# Nanobody designs against a bacterial Fe-S metabolism associated domain-containing protein

Target sequence: MRKLPERLEEIIEDFNYCEGQEKLEYLLEFAESLPPLPNWLQGRQAEMDQVHECITPIFIYPEKKGDGFFFHFDIPQESPTVRGFGAVLQQAFDGATLAQLQAVPNEFYLKMGLQSVLSGQRLNGISAMLAHMKRLAADLSIQ

Starting nanobody (both chains are numbered sequentially): QVQLQESGGGLVQPGGSLRLSCAASGTNFRLLHMGWYRQAPGKERELVASIRPPGRTEYAESVEGRFTISRDNVKNTLYLQMNSLKPEDTAMYYCRDIFGGSWGQGTQVTVSS

Predicted starting complex, target first:
Amino acid sequence: MRKLPERLEEIIEDFNYCEGQEKLEYLLEFAESLPPLPNWLQGRQAEMDQVHECITPIFIYPEKKGDGFFFHFDIPQESPTVRGFGAVLQQAFDGATLAQLQAVPNEFYLKMGLQSVLSGQRLNGISAMLAHMKRLAADLSIQ
Amino acid sequence: QVQLQESGGGLVQPGGSLRLSCAASGTNFRLLHMGWYRQAPGKERELVASIRPPGRTEYAESVEGRFTISRDNVKNTLYLQMNSLKPEDTAMYYCRDIFGGSWGQGTQVTVSS
Repeated sequence: MRKLPERLEEIIEDFNYCEGQEKLEYLLEFAESLPPLPNWLQGRQAEMDQVHECITPIFIYPEKKGDGFFFHFDIPQESPTVRGFGAVLQQAFDGATLAQLQAVPNEFYLKMGLQSVLSGQRLNGISAMLAHMKRLAADLSIQ
Repeated sequence: QVQLQESGGGLVQPGGSLRLSCAASGTNFRLLHMGWYRQAPGKERELVASIRPPGRTEYAESVEGRFTISRDNVKNTLYLQMNSLKPEDTAMYYCRDIFGGSWGQGTQVTVSS
């Protein structure tokens, strides 16, 4: 059984191919791929989990289908690096089990080298996003 | 925004081969996640093949083993080598910057006797 989701390992490989500021360019490509909220969730931000550790208003909503989890993100267009990491998280953990989510450290962005192109404040917020996803998945697993 | 232009389509007999090209401009091509899509008449566009910046590829099951996606980062060109063509491969073929969402205008591939 793999410890990390296969998609996450692929994304890490992609970022390690990128040199210096190319990592930021690639993160912004991910930002372009972040889908809007589905129609049934639009206008329902109050039902989403806010990542209060960030000044950027980041909202996360989990879905569970079988043992797999899926996440929706509402992140402002004005915050493209946050949107990029949201897309990374969404793609990396698409259909992931609770065990797979919990196995990934909140600082996995270090494996991508993002500390070389993002501020410490931005990295703290990004780390908090995964922590919130883990809590949301754990809460849905009890229900 | 990347600008994309496909070429290399045409009429070919079953069992034949074609090589599609997609010229890209306006961005750093080597960092793009690129793909080929196709749309047959009356059907939705479907992903045929994709290639990520390090070179990892993925293929639709219907074309695996017959089609090969590749890229030339010096010429900023994406390729699709199409072998053992079948009538079912008849479609308009598009290249795409998958994350940025940009599409080319398409090139027609027709596989017919």

All structures here, and all judgments of whether a swap helps, harms or preserves binding, are computed rather than measured.

Design 1. Leu31 to Arg, in the nanobody's CDR1, reduces predicted binding. Leucine lies against the target's Glu22 and Glu25. Arginine might seem a natural partner for these acids, but the variant has no reliable docking position, so a compact nonpolar side chain may fit better. The starting sequence remains the parent.

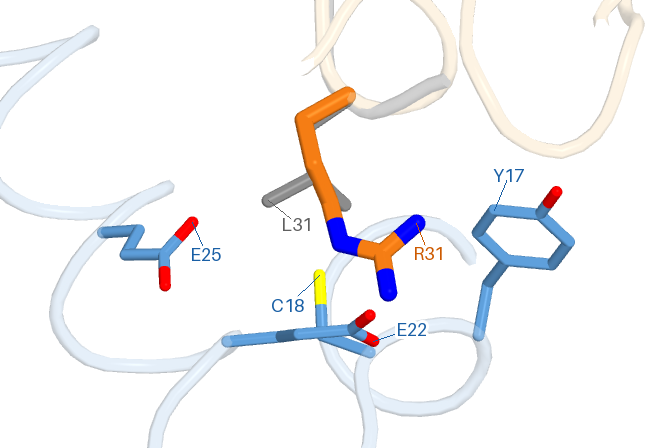
Leu31 to Arg overlaid near target Tyr17, Glu22 and Glu25, with the old side chain gray, the new one orange and target residues blue. Here and below, any dashes link polar atoms that lie close in one sampled model; some don't hold up in repeat predictions, and the text doesn't count them.

Design 2. Pro54 to Ser in CDR2 and Gly100 to Ala in CDR3 improve predicted binding. Proline rests on target Asp14 and Tyr17, while serine meets Glu13 and hydrogen bonds to Asp14 through both backbone and side chain, which proline cannot do. Gly100 grazes target Glu29 and Glu32, and alanine makes no lasting contact. Elsewhere, binder Arg52 and Pro53 settle against Asp14, Glu58 gains a salt bridge to target Arg7, and Phe99 leaves target Tyr26. Serine's bonding is a plausible cause, though the swaps arrive together. This becomes the parent sequence.

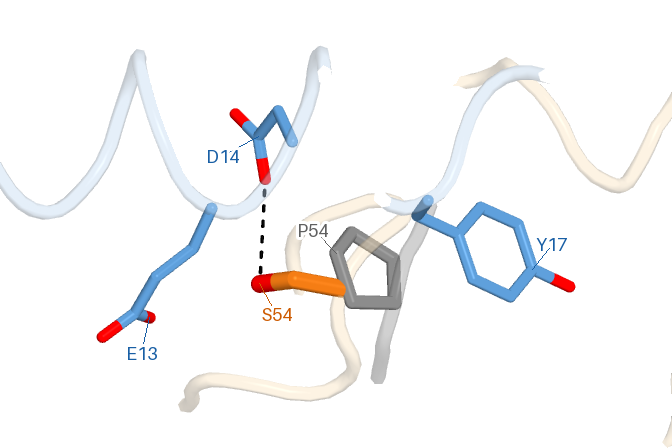
Pro54 to Ser beside target Glu13, Asp14 and Tyr17.

Design 3. With Pro53 to Arg in CDR2, predicted binding is much weaker. Proline nestles among target Asp14, Tyr17 and Tyr26, and the arginine variant cannot be placed with confidence. A small, rigid ring probably suits this partly aromatic surface better than a long charged chain.

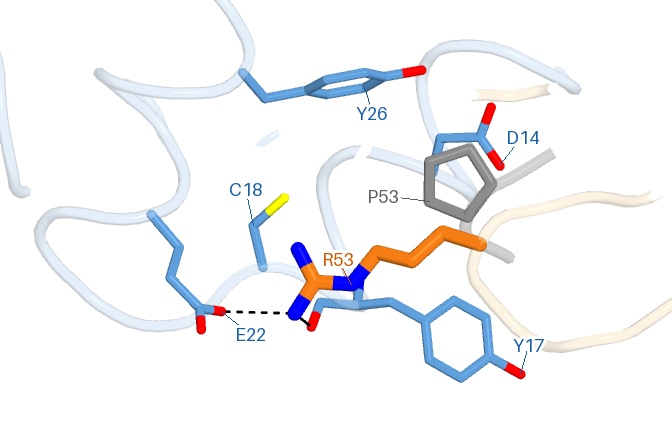
Pro53 to Arg among target Asp14, Tyr17 and Tyr26.

Design 4. Arg30 to Lys in CDR1 leaves predicted binding about unchanged. Lysine keeps the salt bridge to target Glu22 and still lies along Tyr17, but lacks arginine's hydrogen bond to that tyrosine. Binder Pro53 also loses touch with Tyr17, while Asn28 gains a hydrogen bond to target Glu25. Either long, positive side chain appears to serve, and the parent keeps arginine.

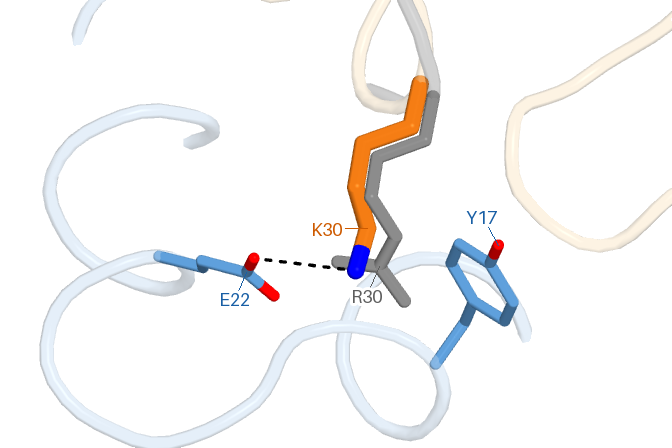
Arg30 to Lys with target Tyr17 and Glu22.

Design 5. Pro53 to Lys and Arg56 to Asn, both in CDR2, sharply reduce predicted binding, and no dependable complex emerges. The proline on the target's tyrosines again gives way to a long cation. Arg56 normally lies against target Glu10 and pairs with Glu13, a salt bridge that neutral asparagine cannot form. Either loss could be responsible.

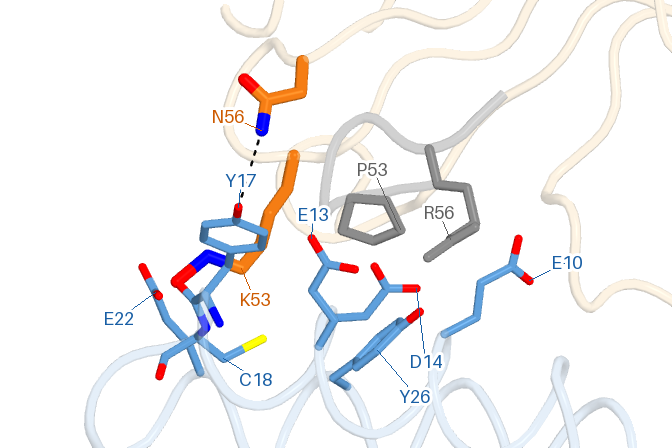
Pro53 to Lys and Arg56 to Asn near target Glu10, Glu13, Asp14, Tyr17 and Tyr26.

Design 6. Pro53 to Tyr in CDR2 with Asp97 to Glu in CDR3 makes predicted binding far weaker. The variant's position on the target is uncertain. Tyrosine may be too bulky for proline's niche, and glutamate preserves the negative charge that Asp97 holds close to target Glu29. The two effects cannot be separated.

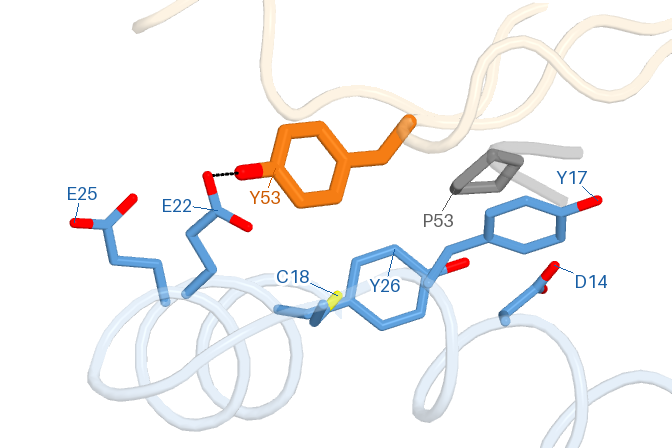
Pro53 to Tyr with target Asp14, Tyr17 and Tyr26.

Design 7. After Phe99 to Lys in CDR3, predicted binding is stronger. Phenylalanine contacts target Glu29, Phe30 and Ser33; lysine keeps Glu29 and Phe30 and reaches Tyr26 instead of Ser33. No salt bridge appears, so its flexible hydrocarbon stem may matter more than its charge. This is the new parent sequence.

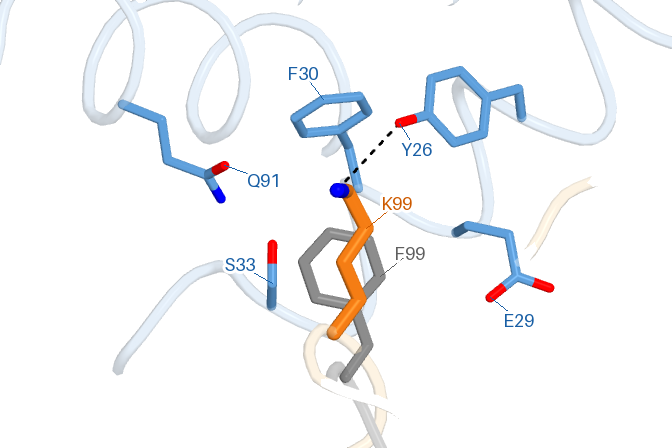
Phe99 to Lys beside target Tyr26, Glu29, Phe30 and Ser33.

Design 8. Arg52 to Gly in CDR2 greatly reduces predicted binding. Arginine lies against target Glu10 and Asp14 and forms salt bridges with both. Glycine offers neither charge nor reach, and the nanobody no longer docks convincingly, which suggests that this arginine is an anchor.

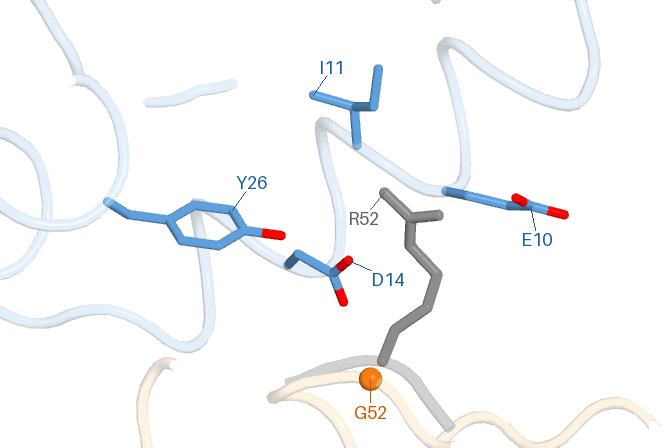
Arg52 to Gly near target Glu10, Ile11 and Asp14.

Design 9. His33 to Phe in CDR1 and Ala100 to Gly in CDR3 give much weaker predicted binding, with no trustworthy placement. His33 has no persistent contact with the target, and Ala100 only brushes target Glu32, so the contacts do not explain the drop.

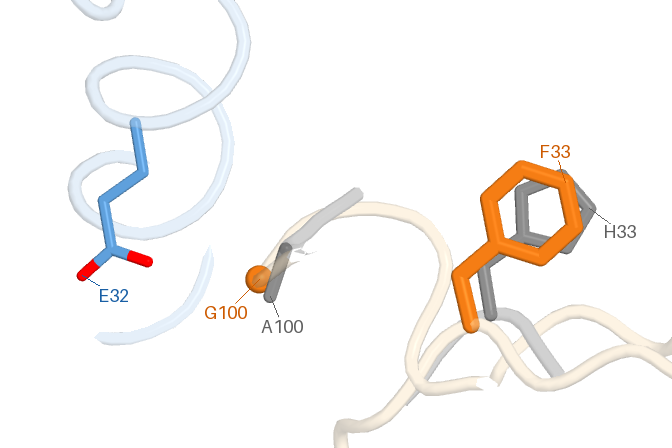
Ala100 to Gly and His33 to Phe, with target Glu32.

Design 10. Thr27 to Ile in CDR1 and Ser54 to Ile in CDR2 lower predicted binding substantially. The nanobody docks differently: Ile54 sits on target Glu22, Glu25 and Tyr26, away from serine's partners Glu13 and Asp14, and position 27 loses its faint contact with target Glu29. Losing serine's hydroxyl may encourage the shift, but neither swap is tested alone.

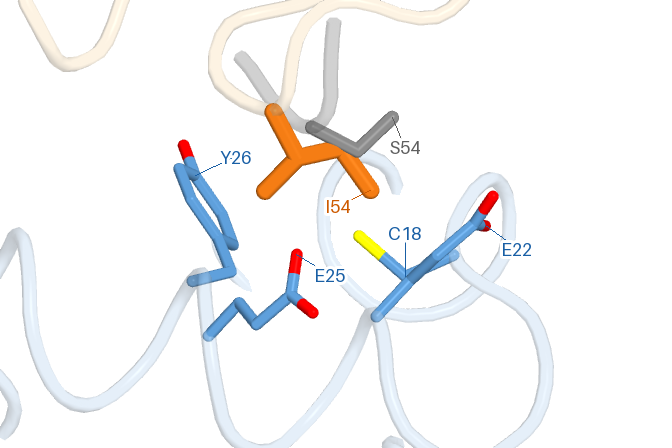
Ser54 to Ile, overlaid near target Glu22, Glu25 and Tyr26.

Design 11. For Leu32 to Val in CDR1 with Arg52 to Pro in CDR2, predicted binding falls steeply. No credible binding position is found. Leu32 only skims target Glu29, whereas proline removes the salt bridges to Glu10 and Asp14. Given design 8, the missing arginine is probably enough to account for this.

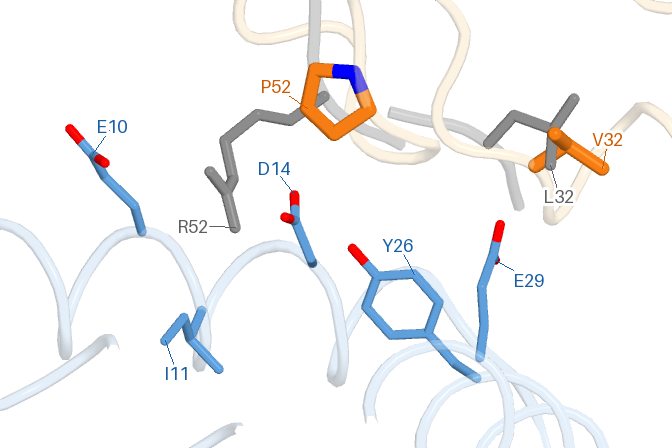
Arg52 to Pro and Leu32 to Val near target Glu10, Asp14 and Glu29.

Design 12. Leu32 to Tyr in CDR1 and Lys99 to Tyr in CDR3 strongly reduce predicted binding, leaving the docking unresolved. Large rings replace both the leucine near target Glu29 and the lysine on Tyr26, Glu29 and Phe30. Crowding is possible, but cannot be assigned to either one.

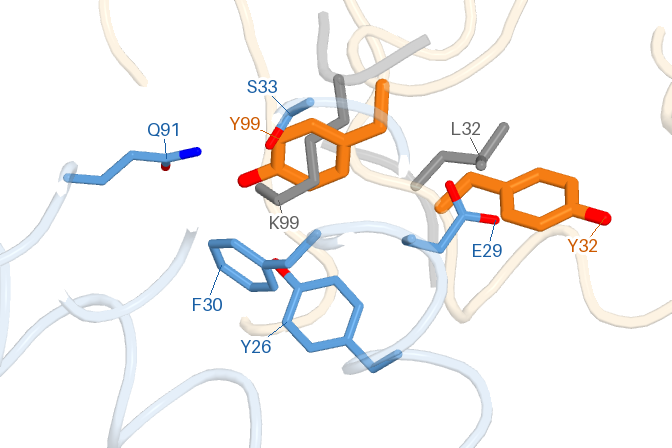
Lys99 to Tyr and Leu32 to Tyr near target Tyr26, Glu29 and Phe30.

Design 13. With Ala100 to Gly alone in CDR3, predicted binding is essentially unchanged. Only a glancing contact with target Glu32 disappears. This points to Ser54 as the useful swap in design 2, and to Phe33 as the harmful one in design 9. The parent retains alanine.

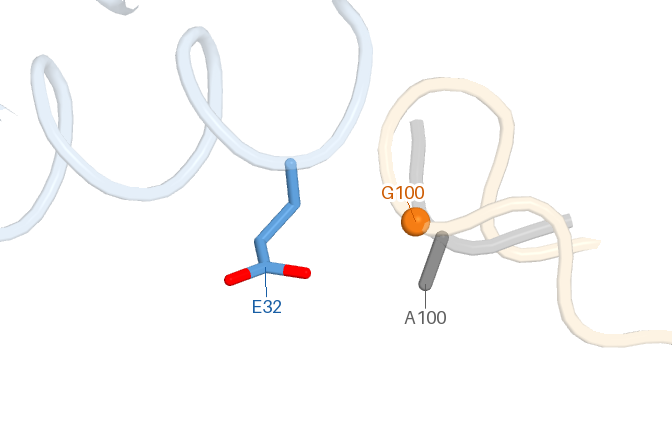
Ala100 to Gly beside target Glu32.

Design 14. Leu31 to His in CDR1 and Ser54 to Tyr in CDR2 weaken predicted binding considerably, and the complex cannot be modelled with assurance. Histidine puts a polar ring where leucine meets target Glu22 and Glu25. Tyrosine has a hydroxyl, but probably holds it too far out to copy serine's bond to target Asp14. Either could contribute.

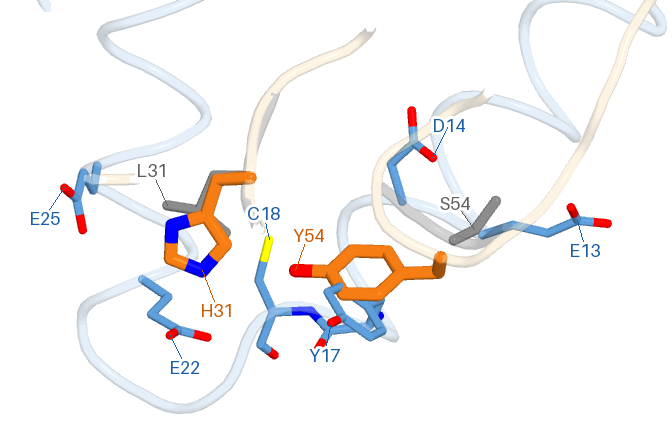
Ser54 to Tyr and Leu31 to His overlaid near target Glu13, Asp14, Glu22 and Glu25.

Design 15. Arg30 to Tyr in CDR1 with Lys99 to Ser in CDR3 brings a large reduction in predicted binding. The variant finds no clear position. Tyrosine cannot form the salt bridge to target Glu22, and serine is likely too short to span target Tyr26, Glu29 and Phe30. Their separate costs are unknown.

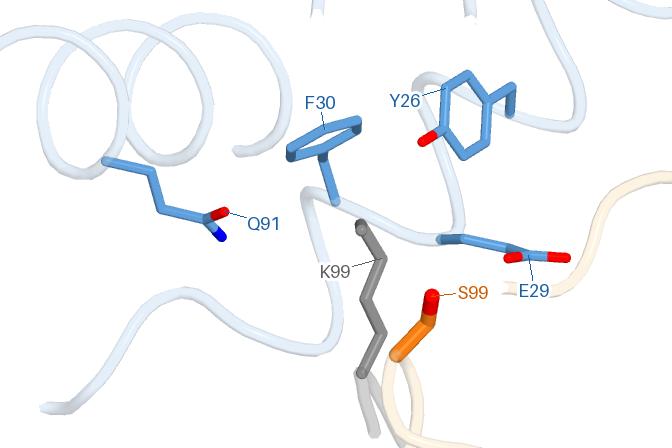
Lys99 to Ser with target Tyr26, Glu29 and Phe30.

Design 16. Ser54 to Ile in CDR2 and Lys99 to Phe in CDR3 leave predicted binding roughly the same. The docking changes, however: Ile54 lies on target Asp14, Tyr17 and Tyr26, and Phe99 moves from lysine's site to Glu6, Arg7 and Glu10. New packing may offset serine's lost hydrogen bonds, so this says little about either swap in the original arrangement. The parent stays.

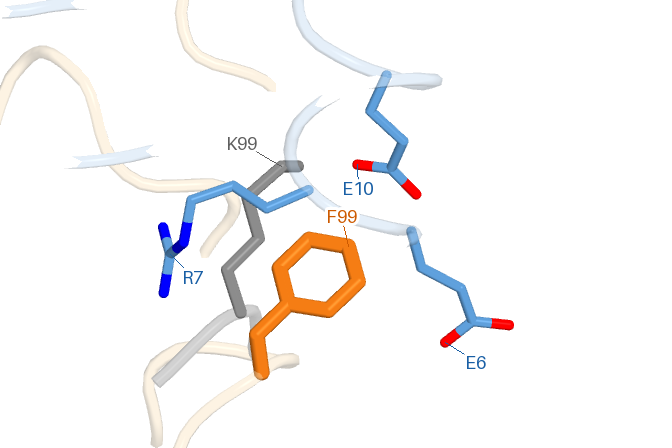
Lys99 to Phe, overlaid near target Glu6, Arg7 and Glu10.

Design 17. His33 to Phe alone in CDR1 makes predicted binding much weaker. Neither ring holds a contact with the target, so the cause may be indirect, perhaps involving how the nanobody's loops fit together while Lys99 is present.

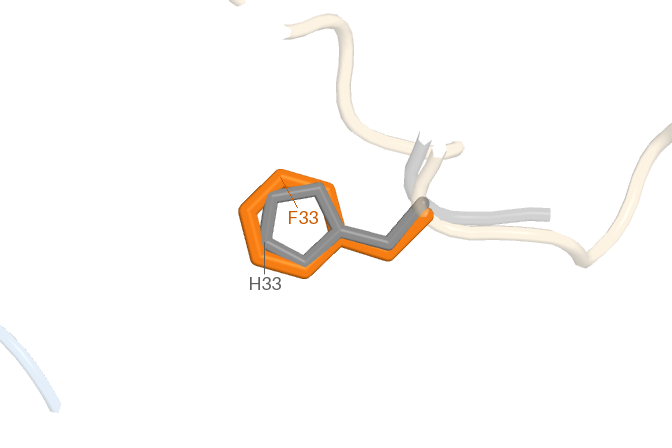
His33 to Phe, with no target residue close enough to draw.

Design 18. His33 to Phe in CDR1 with Lys99 to Leu in CDR3 greatly improves predicted binding. Leucine keeps lysine's contacts with target Tyr26, Glu29 and Phe30 and adds Ser33. Phe33 now lightly touches Tyr26, while framework Asn73 loses a hydrogen bond to target Tyr17. Only Leu99 distinguishes this from design 17, so the two nonpolar side chains may fit together by the target's aromatic rings in a way that phenylalanine and lysine do not. Leucine is never tested with His33. Both swaps are kept.

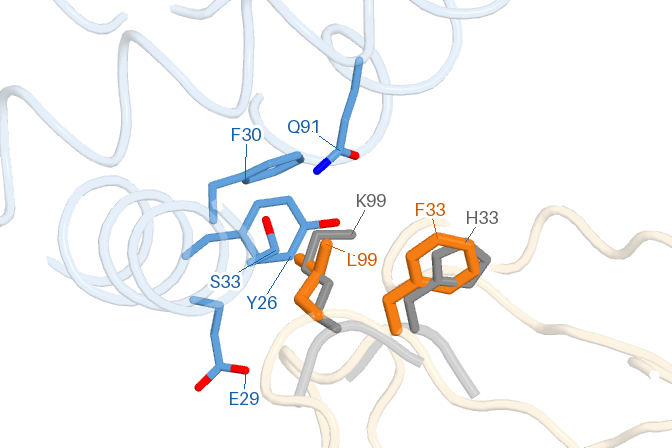
Lys99 to Leu and His33 to Phe near target Tyr26, Glu29, Phe30 and Ser33.

Design 18 is the best overall, with a confidently modelled interface and far stronger predicted binding than the start. It carries His33 to Phe, Pro54 to Ser, Phe99 to Leu and Gly100 to Ala.

Final sequence: QVQLQESGGGLVQPGGSLRLSCAASGTNFRLLFMGWYRQAPGKERELVASIRPSGRTEYAESVEGRFTISRDNVKNTLYLQMNSLKPEDTAMYYCRDILAGSWGQGTQVTVSS

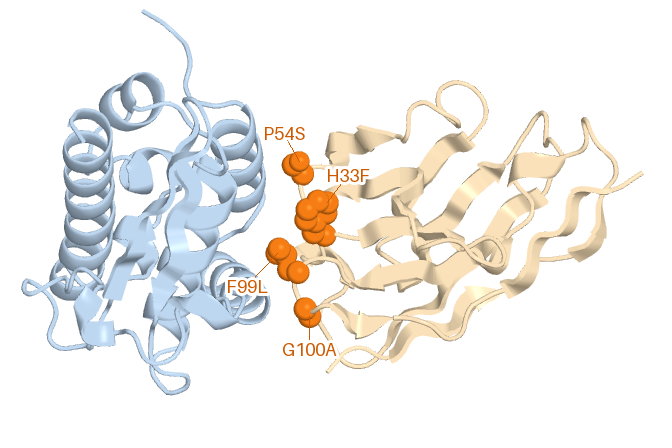
The final complex, with the target pale blue, the binder pale orange and side chains that differ from the start as orange spheres.

The predictions favor a binder that meets this target's acidic helices with well-placed positive charges: Arg52 for target Glu10 and Asp14, arginine or lysine at 30 for Glu22, and probably Arg56 for Glu13. Small, polar Ser54 adds hydrogen bonds to Asp14, and binder Glu58 pairs with target Arg7. Compact nonpolar side chains are preferred for the remaining packing: Pro53 on target Tyr17 and Tyr26, Leu31 on Glu22 and Glu25, and Leu99 on Tyr26, Glu29 and Phe30. Position 100 accepts glycine or alanine.

The predictions argue against removing Arg52, putting long or bulky residues at 53, or placing arginine at 31 merely because acids are nearby. Both designs with Ile54 dock differently without any gain. Positions 33 and 99 are best chosen together, since Phe33 is disfavored alongside Lys99 but belongs to the best design alongside Leu99.